Notes on a nanobody against citrate lyase ACP

The target is citrate lyase ACP from Peptoniphilus grossensis, possibly one domain of the full protein.

Target sequence: MTIKDVKKGDIHIQIESENENTTVELTSPSKLQFGEQIENLIKETVKKCTDKNYNIIAIDNGAYDYIIKSRVEYAVFEHEGISDIDWRSLL

Starting nanobody, numbered sequentially along the chain: QVQLQESGGGLVQAGGSLRLSCAASGQTSRILAMGWFRQAPGKEREFVALILLISGITYYADSVQGRFTISRDNAETTVYLQMNSLKPEDTAVYYCAALRISRSAPGGLIAYWGQGTQVTVSS

In silico complex, binder last:
Amino acid sequence: MTIKDVKKGDIHIQIESENENTTVELTSPSKLQFGEQIENLIKETVKKCTDKNYNIIAIDNGAYDYIIKSRVEYAVFEHEGISDIDWRSLL
Amino acid sequence: QVQLQESGGGLVQAGGSLRLSCAASGQTSRILAMGWFRQAPGKEREFVALILLISGITYYADSVQGRFTISRDNAETTVYLQMNSLKPEDTAVYYCAALRISRSAPGGLIAYWGQGTQVTVSS
């Protein structure tokens, strides 16, 4: 997947695996100017969602901060399989 | 670690409305989602609605889609379930749930449950 595959104003967030520390592999047209800020926002959002850490691939096409936070949250939700939970096993 | 207090249940006629509230307290950091589940007599507990706390994205069971609306107040870590066009088959104990991801939990998730609030819909 490349930047052209991501809608303008959006970001693709993919959780590759779990790790000891969250890592972010960022592709962005704004990487030189805003890359560190984007990576830090992704990491901070993961901390707000979970005590787990992930290896994350992020492909940005000009996403605003609120979009980045939403896509990270959704990626965590989907990675943890919450919609597929057998509620009896959680009790 | 997390305490959930439901309120708003009661008896209502079919076609009526109720609004449930659930306030979370205790260690409320890193709660990913909150939601509502229900259990009718003789049935297993089933999913009703869920909201992601950062984005506000919502999910609903097919049986309540279009009739129920989940919402949140992140300042108080409170969620609401607006239940409209109620049917007798909506009769159940409604439980609030909070979901936290934890690397120490089997399966990676911990669910916290409220005590439940009874909703009874008369025909």

Every structure and every outcome below is computed; no experiment has tested any of them, so they stand as model-based predictions.

1. The first variant is I54V/S55R, two neighbouring mutations in CDR2 of the starting nanobody, which serves as the first running best. Ile54 lies against the target's Glu73 and its backbone hydrogen-bonds to that residue. Ser55 touches the target's Ser70 and hydrogen-bonds to Glu73 through both backbone and side chain. Carrying I54V/S55R, the binder is predicted to attach to the target far less firmly, and the running best stays. The model places neither new residue reliably, so no new contacts can be read. Arginine is much larger than serine and may not fit the same space, but the pair does not show which mutation does the harm.

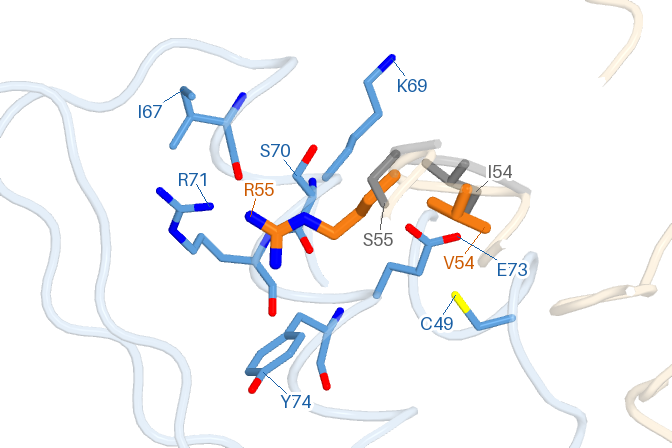
Close-up of I54V/S55R laid onto the earlier design's pose, with the old side chains in gray, the new ones in orange and target residues, including Ser70 and Glu73, in blue. Dashes in these pictures mark polar contacts in a single prediction; the discussion ignores those that don't recur across predictions.

2. The next variant carries S55G alone. In the running best, Ser55 in CDR2 still touches the target's Ser70 and hydrogen-bonds to Glu73 through backbone and side chain. S55G — predicted call: much worse. The running best is kept. Gly55 has no dependable modelled position. Glycine has no side chain, so the hydroxyl's hydrogen bond to the target's Glu73 cannot form, and that loss probably contributes.

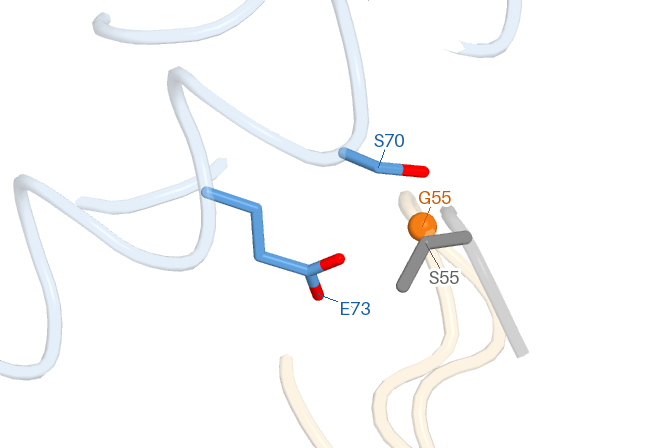
Close-up of S55G, with the target's Ser70 and Glu73.

3. S29D/L32G changes two CDR1 positions. Ser29 has no steady contact with the target, while Leu32 lies against the target's Cys49, Phe77 and Ile82. S29D/L32G on the target: probable improvement, a plain one by prediction, and both mutations enter the running best. Asp29 still has no steady contact, and Gly32 only grazes the target's Glu73 and Phe77. Nearby, the binder's Ala33 now meets Phe77, Leu50 meets Ile82 and Ile57 meets Tyr74. The smaller glycine may let these neighbours settle closer, though the pair leaves the credit undivided.

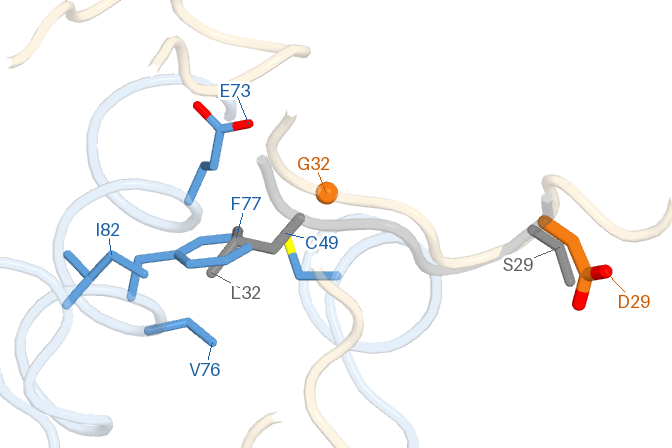
Close-up of S29D/L32G, with target residues including Cys49, Phe77 and Ile82.

4. D29S/L109M returns position 29 in CDR1 to serine and changes Leu109 in CDR3. Asp29 makes no steady contact; Leu109 rests on the target's Ile85. Introducing D29S/L109M into the binder is predicted to raise its affinity for the target, again plainly, and both mutations are carried forward. Ser29 remains without a steady contact, while Met109 now lies against the target's Glu80 and Ile82. Methionine is apolar like leucine but longer and more flexible, which may help it reach along this surface. The test does not separate that from the change at 29.

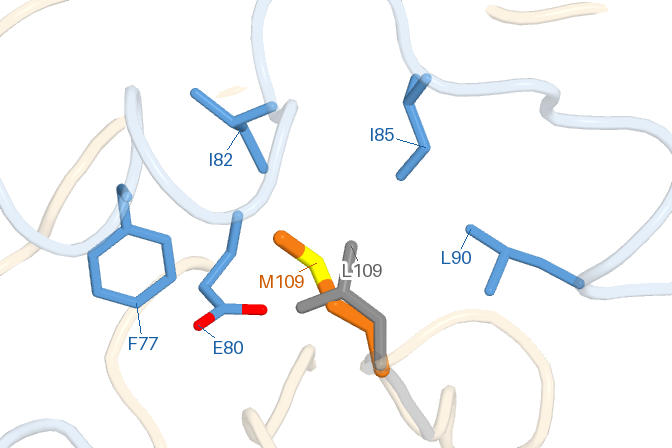
Close-up of L109M, with target residues including Glu80, Ile82 and Ile85.

5. I101Y/R103L alters two CDR3 residues. Ile101 sits among the target's Thr50, Lys52, Phe77 and Glu80. Arg103 lies on Asp51 and Lys52, with a salt bridge to Asp51 and hydrogen bonds between the two residues that involve its side chain and its backbone. Carrying I101Y/R103L, the binder is predicted to attach to the target far less firmly; the running best is unchanged. Neither new residue is placed with confidence. Leucine has no charge with which to replace arginine's salt bridge to the target's Asp51, a likely part of the cost, but the effect of I101Y cannot be separated.

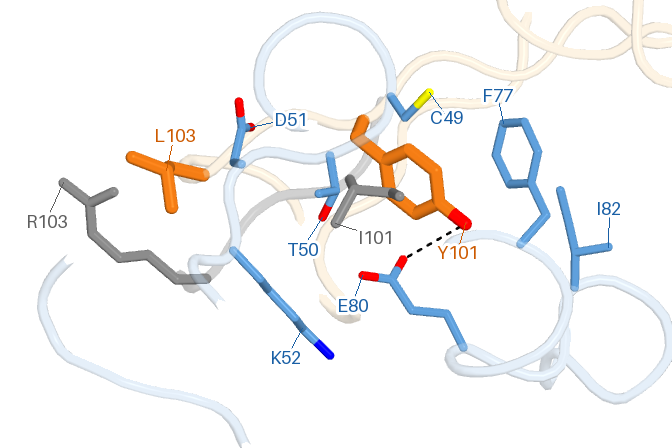
Close-up of I101Y/R103L, with target residues including Thr50, Asp51 and Glu80.

6. L53W/Y59F makes two CDR2 mutations. Leu53 contributes a backbone hydrogen bond to the target's Glu73. Tyr59 hydrogen-bonds to the target's Glu78 and lies against Ile82 and Ser83. L53W/Y59F — predicted call: much worse, so neither is kept. Trp53 retains the backbone bond, whereas Phe59 has moved to the target's Tyr74 and lost its former contacts. Phenylalanine keeps the aromatic ring but lacks tyrosine's hydroxyl, which may explain some of the loss; the bulkier tryptophan could also matter.

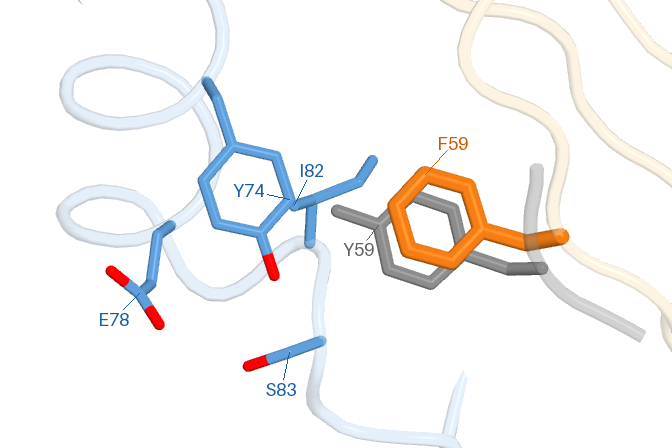
Close-up of Y59F, with target residues including Tyr74, Glu78 and Ile82.

7. S55T returns to CDR2 as a single mutation. Ser55 holds the same contacts as before: Ser70 of the target, and Glu73 through both backbone and side chain. S55T on the target: probable impairment, and a large one by prediction. The running best stands. Thr55 has no reliable modelled position. Threonine keeps the hydroxyl but adds a methyl group, so there may be little spare room here.

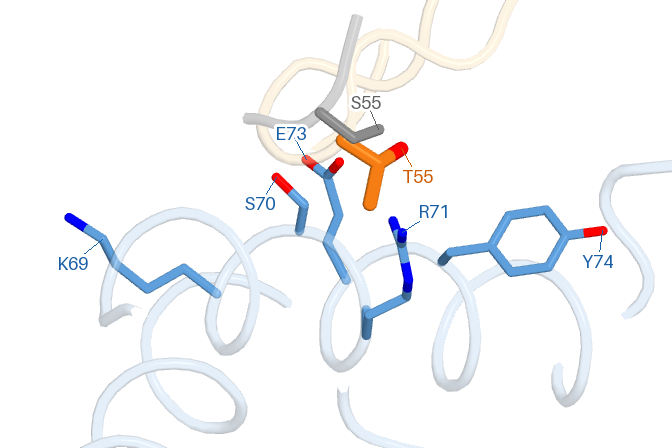
Close-up of S55T laid onto the earlier design's pose, with target residues including Ser70 and Glu73.

8. S55G is tried again, now on a running best that carries Gly32 and Met109. Ser55 still touches the target's Ser70 and hydrogen-bonds to Glu73 through backbone and side chain. Introducing S55G into the binder is predicted to lower its affinity for the target greatly, and serine stays. Gly55 again lacks a trustworthy position. The repeat fits the earlier inference that losing the side-chain hydroxyl is costly.

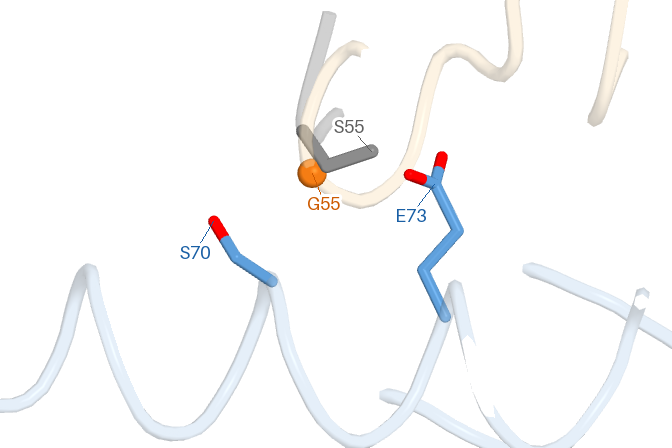
Close-up of S55G laid onto the earlier design's pose, with the target's Ser70 and Glu73.

9. R30D/G32L revisits CDR1. Arg30 lightly touches the target's stretch from Lys47 to Asp51, and Gly32 makes slight contact with the target's Glu73 and Phe77. Carrying R30D/G32L, the binder is predicted to attach to the target far less firmly; the running best keeps Arg30 and Gly32. Neither replacement is positioned with confidence. Aspartate would bring negative charge near the target's Asp51, but also near its lysines, so charge alone does not settle the matter. The contacts cannot apportion the loss between the mutations.

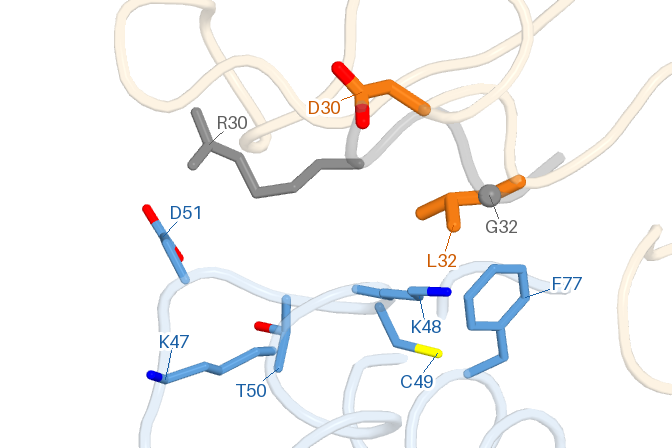
Close-up of R30D/G32L, with target residues including Lys47, Asp51 and Phe77.

10. Y59L tests the CDR2 tyrosine by itself. Tyr59 hydrogen-bonds to the target's Glu78 and rests on Ile82 and Ser83. Y59L — predicted call: much worse, and the running best is retained. Leu59 has no steady contact with the target, and the salt bridge from the binder's Arg103 to the target's Asp51 is also absent. Leucine offers neither the hydroxyl nor the aromatic ring of tyrosine, a probable reason for the loss.

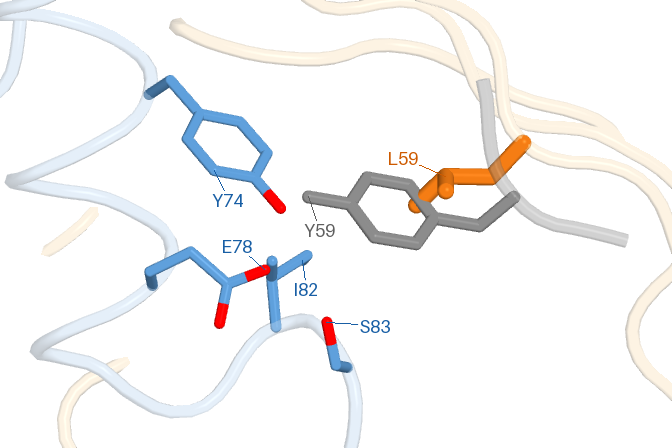
Close-up of Y59L, with target residues including Glu78, Ile82 and Ser83.

11. G32P is a single mutation in CDR1. Gly32 only brushes the target's Glu73 and Phe77. G32P on the target: probable improvement, a large one by prediction, and Pro32 joins the running best. It rests on the target's Cys49 and Phe77. Around it, the binder's Phe37 and Leu99 gain contact with Leu90, and Leu50 with Trp87, while a few other contacts fall away. Proline adds apolar surface and is stiffer than glycine, which may favour a loop shape suited to binding.

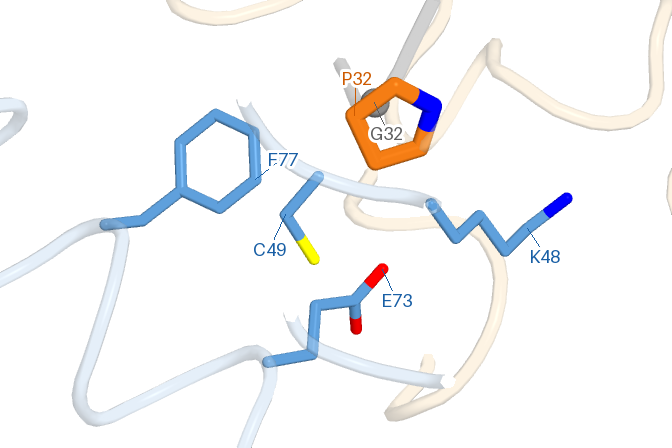
Close-up of G32P, with target residues including Cys49, Glu73 and Phe77.

12. L52K/I110E places charges in CDR2 and CDR3. Leu52 sits against the target's Glu73, Tyr74 and Phe77; Ile110 has only a glancing contact with the target's Leu90. Introducing L52K/I110E into the binder is predicted to lower its affinity for the target greatly, and neither mutation is kept. The modelled pose shifts, and Lys52 and Glu110 both lack steady contacts. Exchanging apolar leucine for charged lysine probably suits the aromatic neighbours poorly, although the effect of I110E is not isolated.

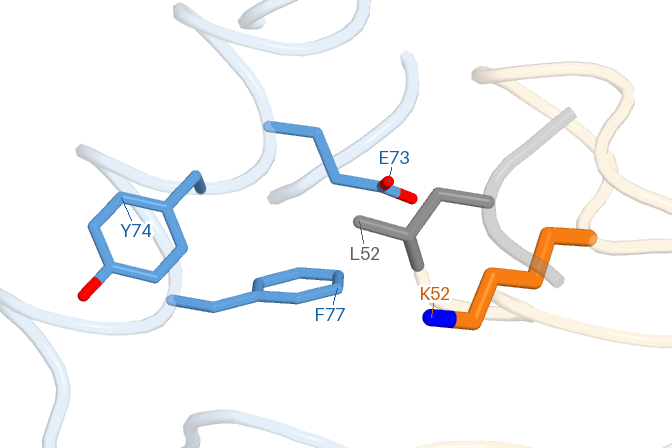
Close-up of L52K, with the target's Glu73, Tyr74 and Phe77.

13. I31L/I101E pairs CDR1 with CDR3. Ile31 gives a backbone hydrogen bond to the target's Lys48. Ile101 shares a backbone-to-backbone hydrogen bond with Cys49 and nestles among the target's Thr50, Lys52, Val76, Phe77 and Glu80. Carrying I31L/I101E, the binder is predicted to attach to the target far less firmly, leaving the running best as it was. Neither new residue is reliably placed. Glutamate would put a charge where isoleucine meets apolar residues, and near the like-charged Glu80, which may account for some of the damage.

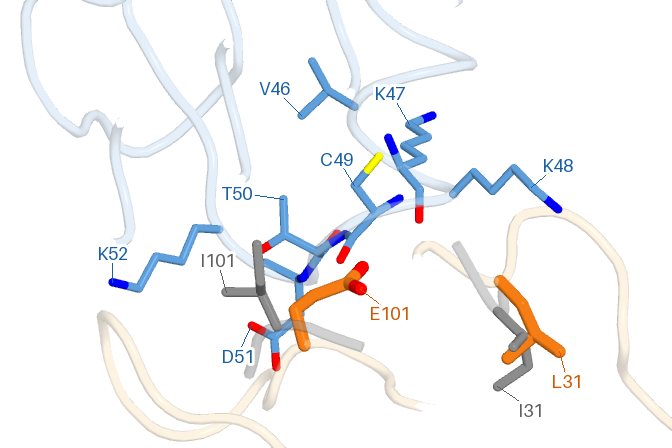
Close-up of I31L/I101E laid onto the earlier design's pose, with target residues including Lys48, Cys49 and Thr50.

14. P32I/Y59H changes CDR1 and CDR2 together. Pro32 touches the target's Cys49 and Phe77; Tyr59 hydrogen-bonds to Glu78 and lies on Ile82. P32I/Y59H — predicted call: much worse, so proline and tyrosine remain. Ile32 actually reaches more of the target: Cys49, Glu73, Val76, Phe77 and Ile82. His59, however, barely meets Phe77 and loses the bond to Glu78. That lost bond may outweigh the extra apolar contact, though isoleucine also lacks proline's stiffness.

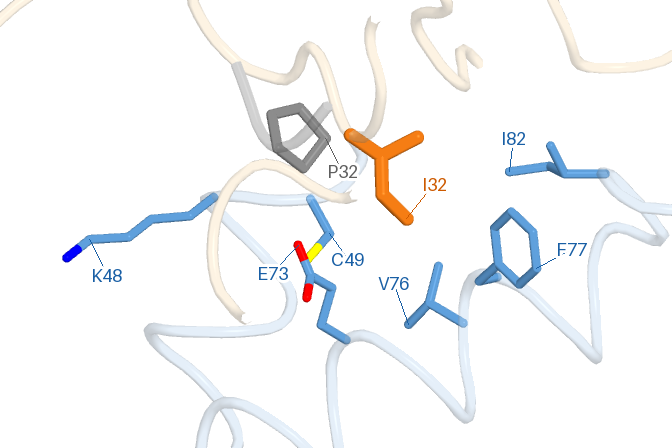
Close-up of P32I, with target residues including Cys49, Phe77 and Ile82.

15. I54D/R100F alters CDR2 and CDR3. Ile54 lies on the target's Lys48, Lys69 and Glu73, with a backbone hydrogen bond to Glu73. Arg100 touches Thr50, and its side chain hydrogen-bonds to the backbones of the target's Lys47 and Thr50. I54D/R100F on the target: probable impairment, plain rather than large by prediction, and the running best stays. Asp54 gains a salt bridge to Lys48 and keeps the backbone bond, but its charge sits close to the like-charged Glu73. Phe100 only skims Lys48 and Cys49. Phenylalanine cannot replace arginine's hydrogen bonds, a likely contributor.

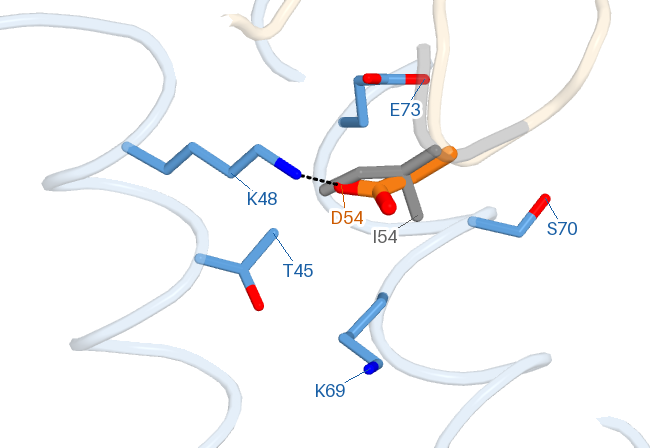
Close-up of I54D, with target residues including Lys48, Lys69 and Glu73.

16. A33Y/M109K enlarges a CDR1 residue and charges a CDR3 one. Ala33 touches the target's Phe77; Met109 lies among Phe77, Ile82 and Ile85. Introducing A33Y/M109K into the binder is predicted to lower its affinity for the target greatly, and both old residues are kept. Tyr33 covers Phe77 and Ile82, while Lys109 shifts to Leu90. A charged lysine is probably a poor substitute for methionine on this apolar surface, but the larger residue at 33 may also disturb the fit.

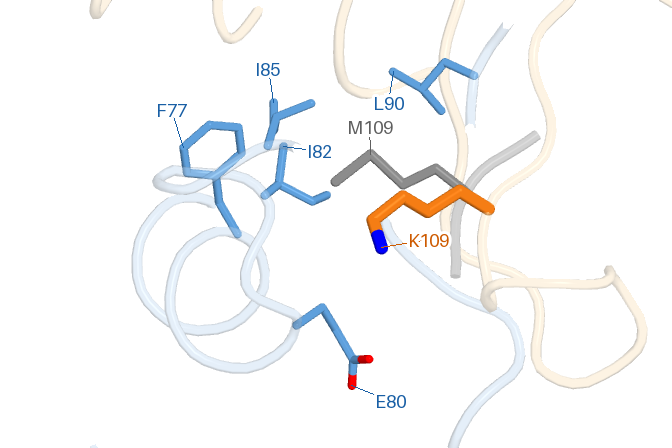
Close-up of M109K, with target residues including Phe77, Ile82 and Ile85.

17. Y59V/M109V shortens side chains in CDR2 and CDR3. Tyr59 hydrogen-bonds to the target's Glu78 and rests on Ile82; Met109 lies against Phe77, Ile82 and Ile85. Carrying Y59V/M109V, the binder is predicted to attach to the target far less firmly, and the running best is unchanged. Val59 has no steady contact, and Val109 keeps only Ile85. Valine is smaller than either original residue and cannot supply tyrosine's hydrogen bond, which fits the loss without dividing it between the positions.

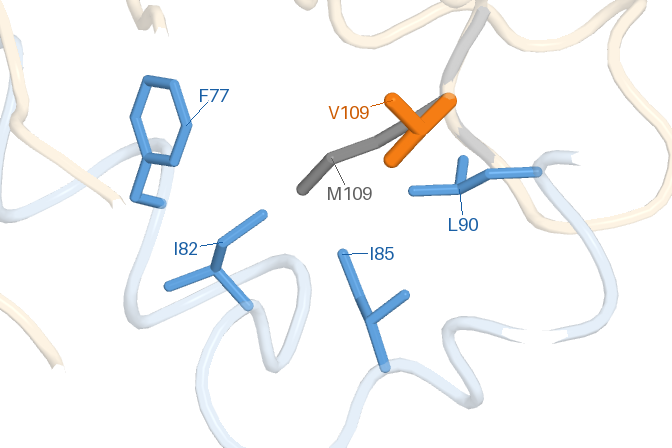
Close-up of M109V, with target residues including Phe77, Ile82 and Ile85.

18. L52I/R100L joins a subtle CDR2 mutation to a larger chemical change in CDR3. Leu52 lies on the target's Glu73, Tyr74 and Phe77. Arg100 touches Thr50, and its side chain hydrogen-bonds to the backbones of Lys47 and Thr50. L52I/R100L — predicted call: much worse, so the running best holds. Neither replacement has a dependable position. Leucine at 100 cannot make arginine's hydrogen bonds, a probable cost; whether the changed shape at 52 also matters is unresolved.

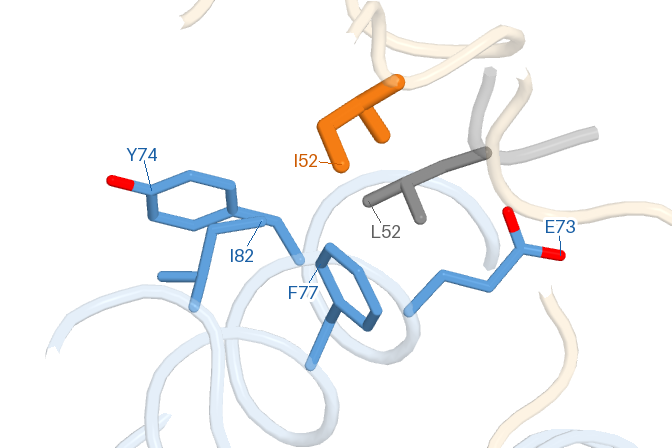
Close-up of L52I, with target residues including Glu73, Tyr74 and Phe77.

19. R30L/Y59H changes CDR1 and CDR2. The side chain of Arg30 hydrogen-bonds to the backbone of the target's Lys47, and Tyr59 hydrogen-bonds to Glu78 while resting on Ile82. R30L/Y59H on the target: probable impairment, plain by prediction, and neither mutation is carried forward. Leu30 only grazes Lys47 and Lys48, and His59 sits on Ser83 instead. Both original hydrogen bonds are gone, which may explain the loss, though the share due to each is unknown.

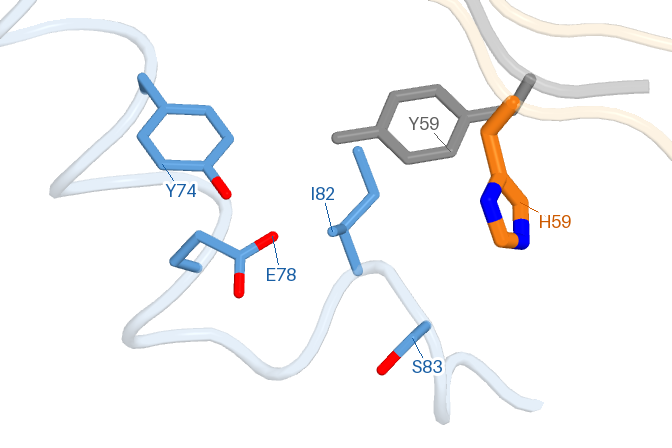
Close-up of Y59H, with target residues including Glu78, Ile82 and Ser83.

The overall best is the variant that gained Pro32. It differs from the starting nanobody by L32P/L109M, with Ser29 restored, and is predicted to bind far better than the start.

Best design: QVQLQESGGGLVQAGGSLRLSCAASGQTSRIPAMGWFRQAPGKEREFVALILLISGITYYADSVQGRFTISRDNAETTVYLQMNSLKPEDTAVYYCAALRISRSAPGGMIAYWGQGTQVTVSS

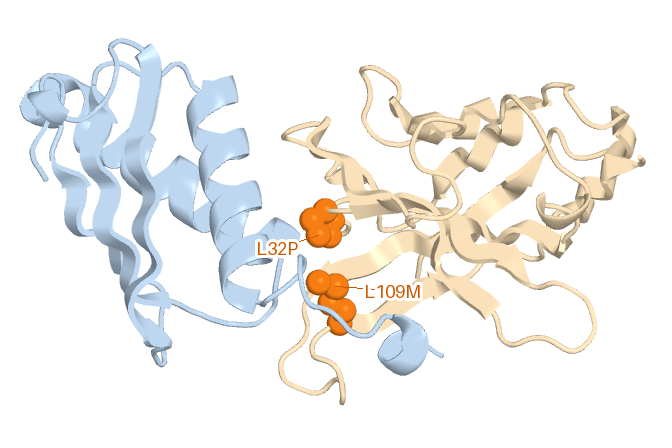
The whole final complex, with the target in pale blue, the binder in pale orange and the side chains that differ from the start as orange spheres.

For this target, the predictions favor a binder that joins apolar contacts to a few well-placed polar ones. In CDR2, Leu53, Ile54 and Ser55 all give backbone hydrogen bonds to the target's Glu73. Position 55 favors serine itself: glycine, which lacks the hydroxyl, and threonine, which is slightly larger, each fare much worse alone. Tyr59 also looks important. Leucine alone is much worse there, and the paired tests with phenylalanine, histidine and valine all lose too, which suggests keeping both the ring and the hydroxyl that meets Glu78.

At position 32, proline is favored over glycine in a direct test. Leucine and isoleucine appear only in less favorable combinations, so more apolar contact there is no guarantee of predicted strength. Position 109 seems to want a flexible apolar side chain such as methionine near the target's Phe77, Ile82 and Ile85; lysine and valine both belong to losing pairs. Leu52 and Ile101 likewise fill apolar contacts and are best left alone, with the same caution about paired evidence.

Arg30, Arg100 and Arg103 supply hydrogen bonds around the target's Lys47 to Asp51, and Arg103 adds a salt bridge to Asp51. Every variant that replaces one of them is predicted to be worse, but always alongside another mutation. The safest reading is to keep these arginines, avoid placing charge on the apolar surface or acid beside the target's Glu73 and Glu80, and test uncertain positions one at a time.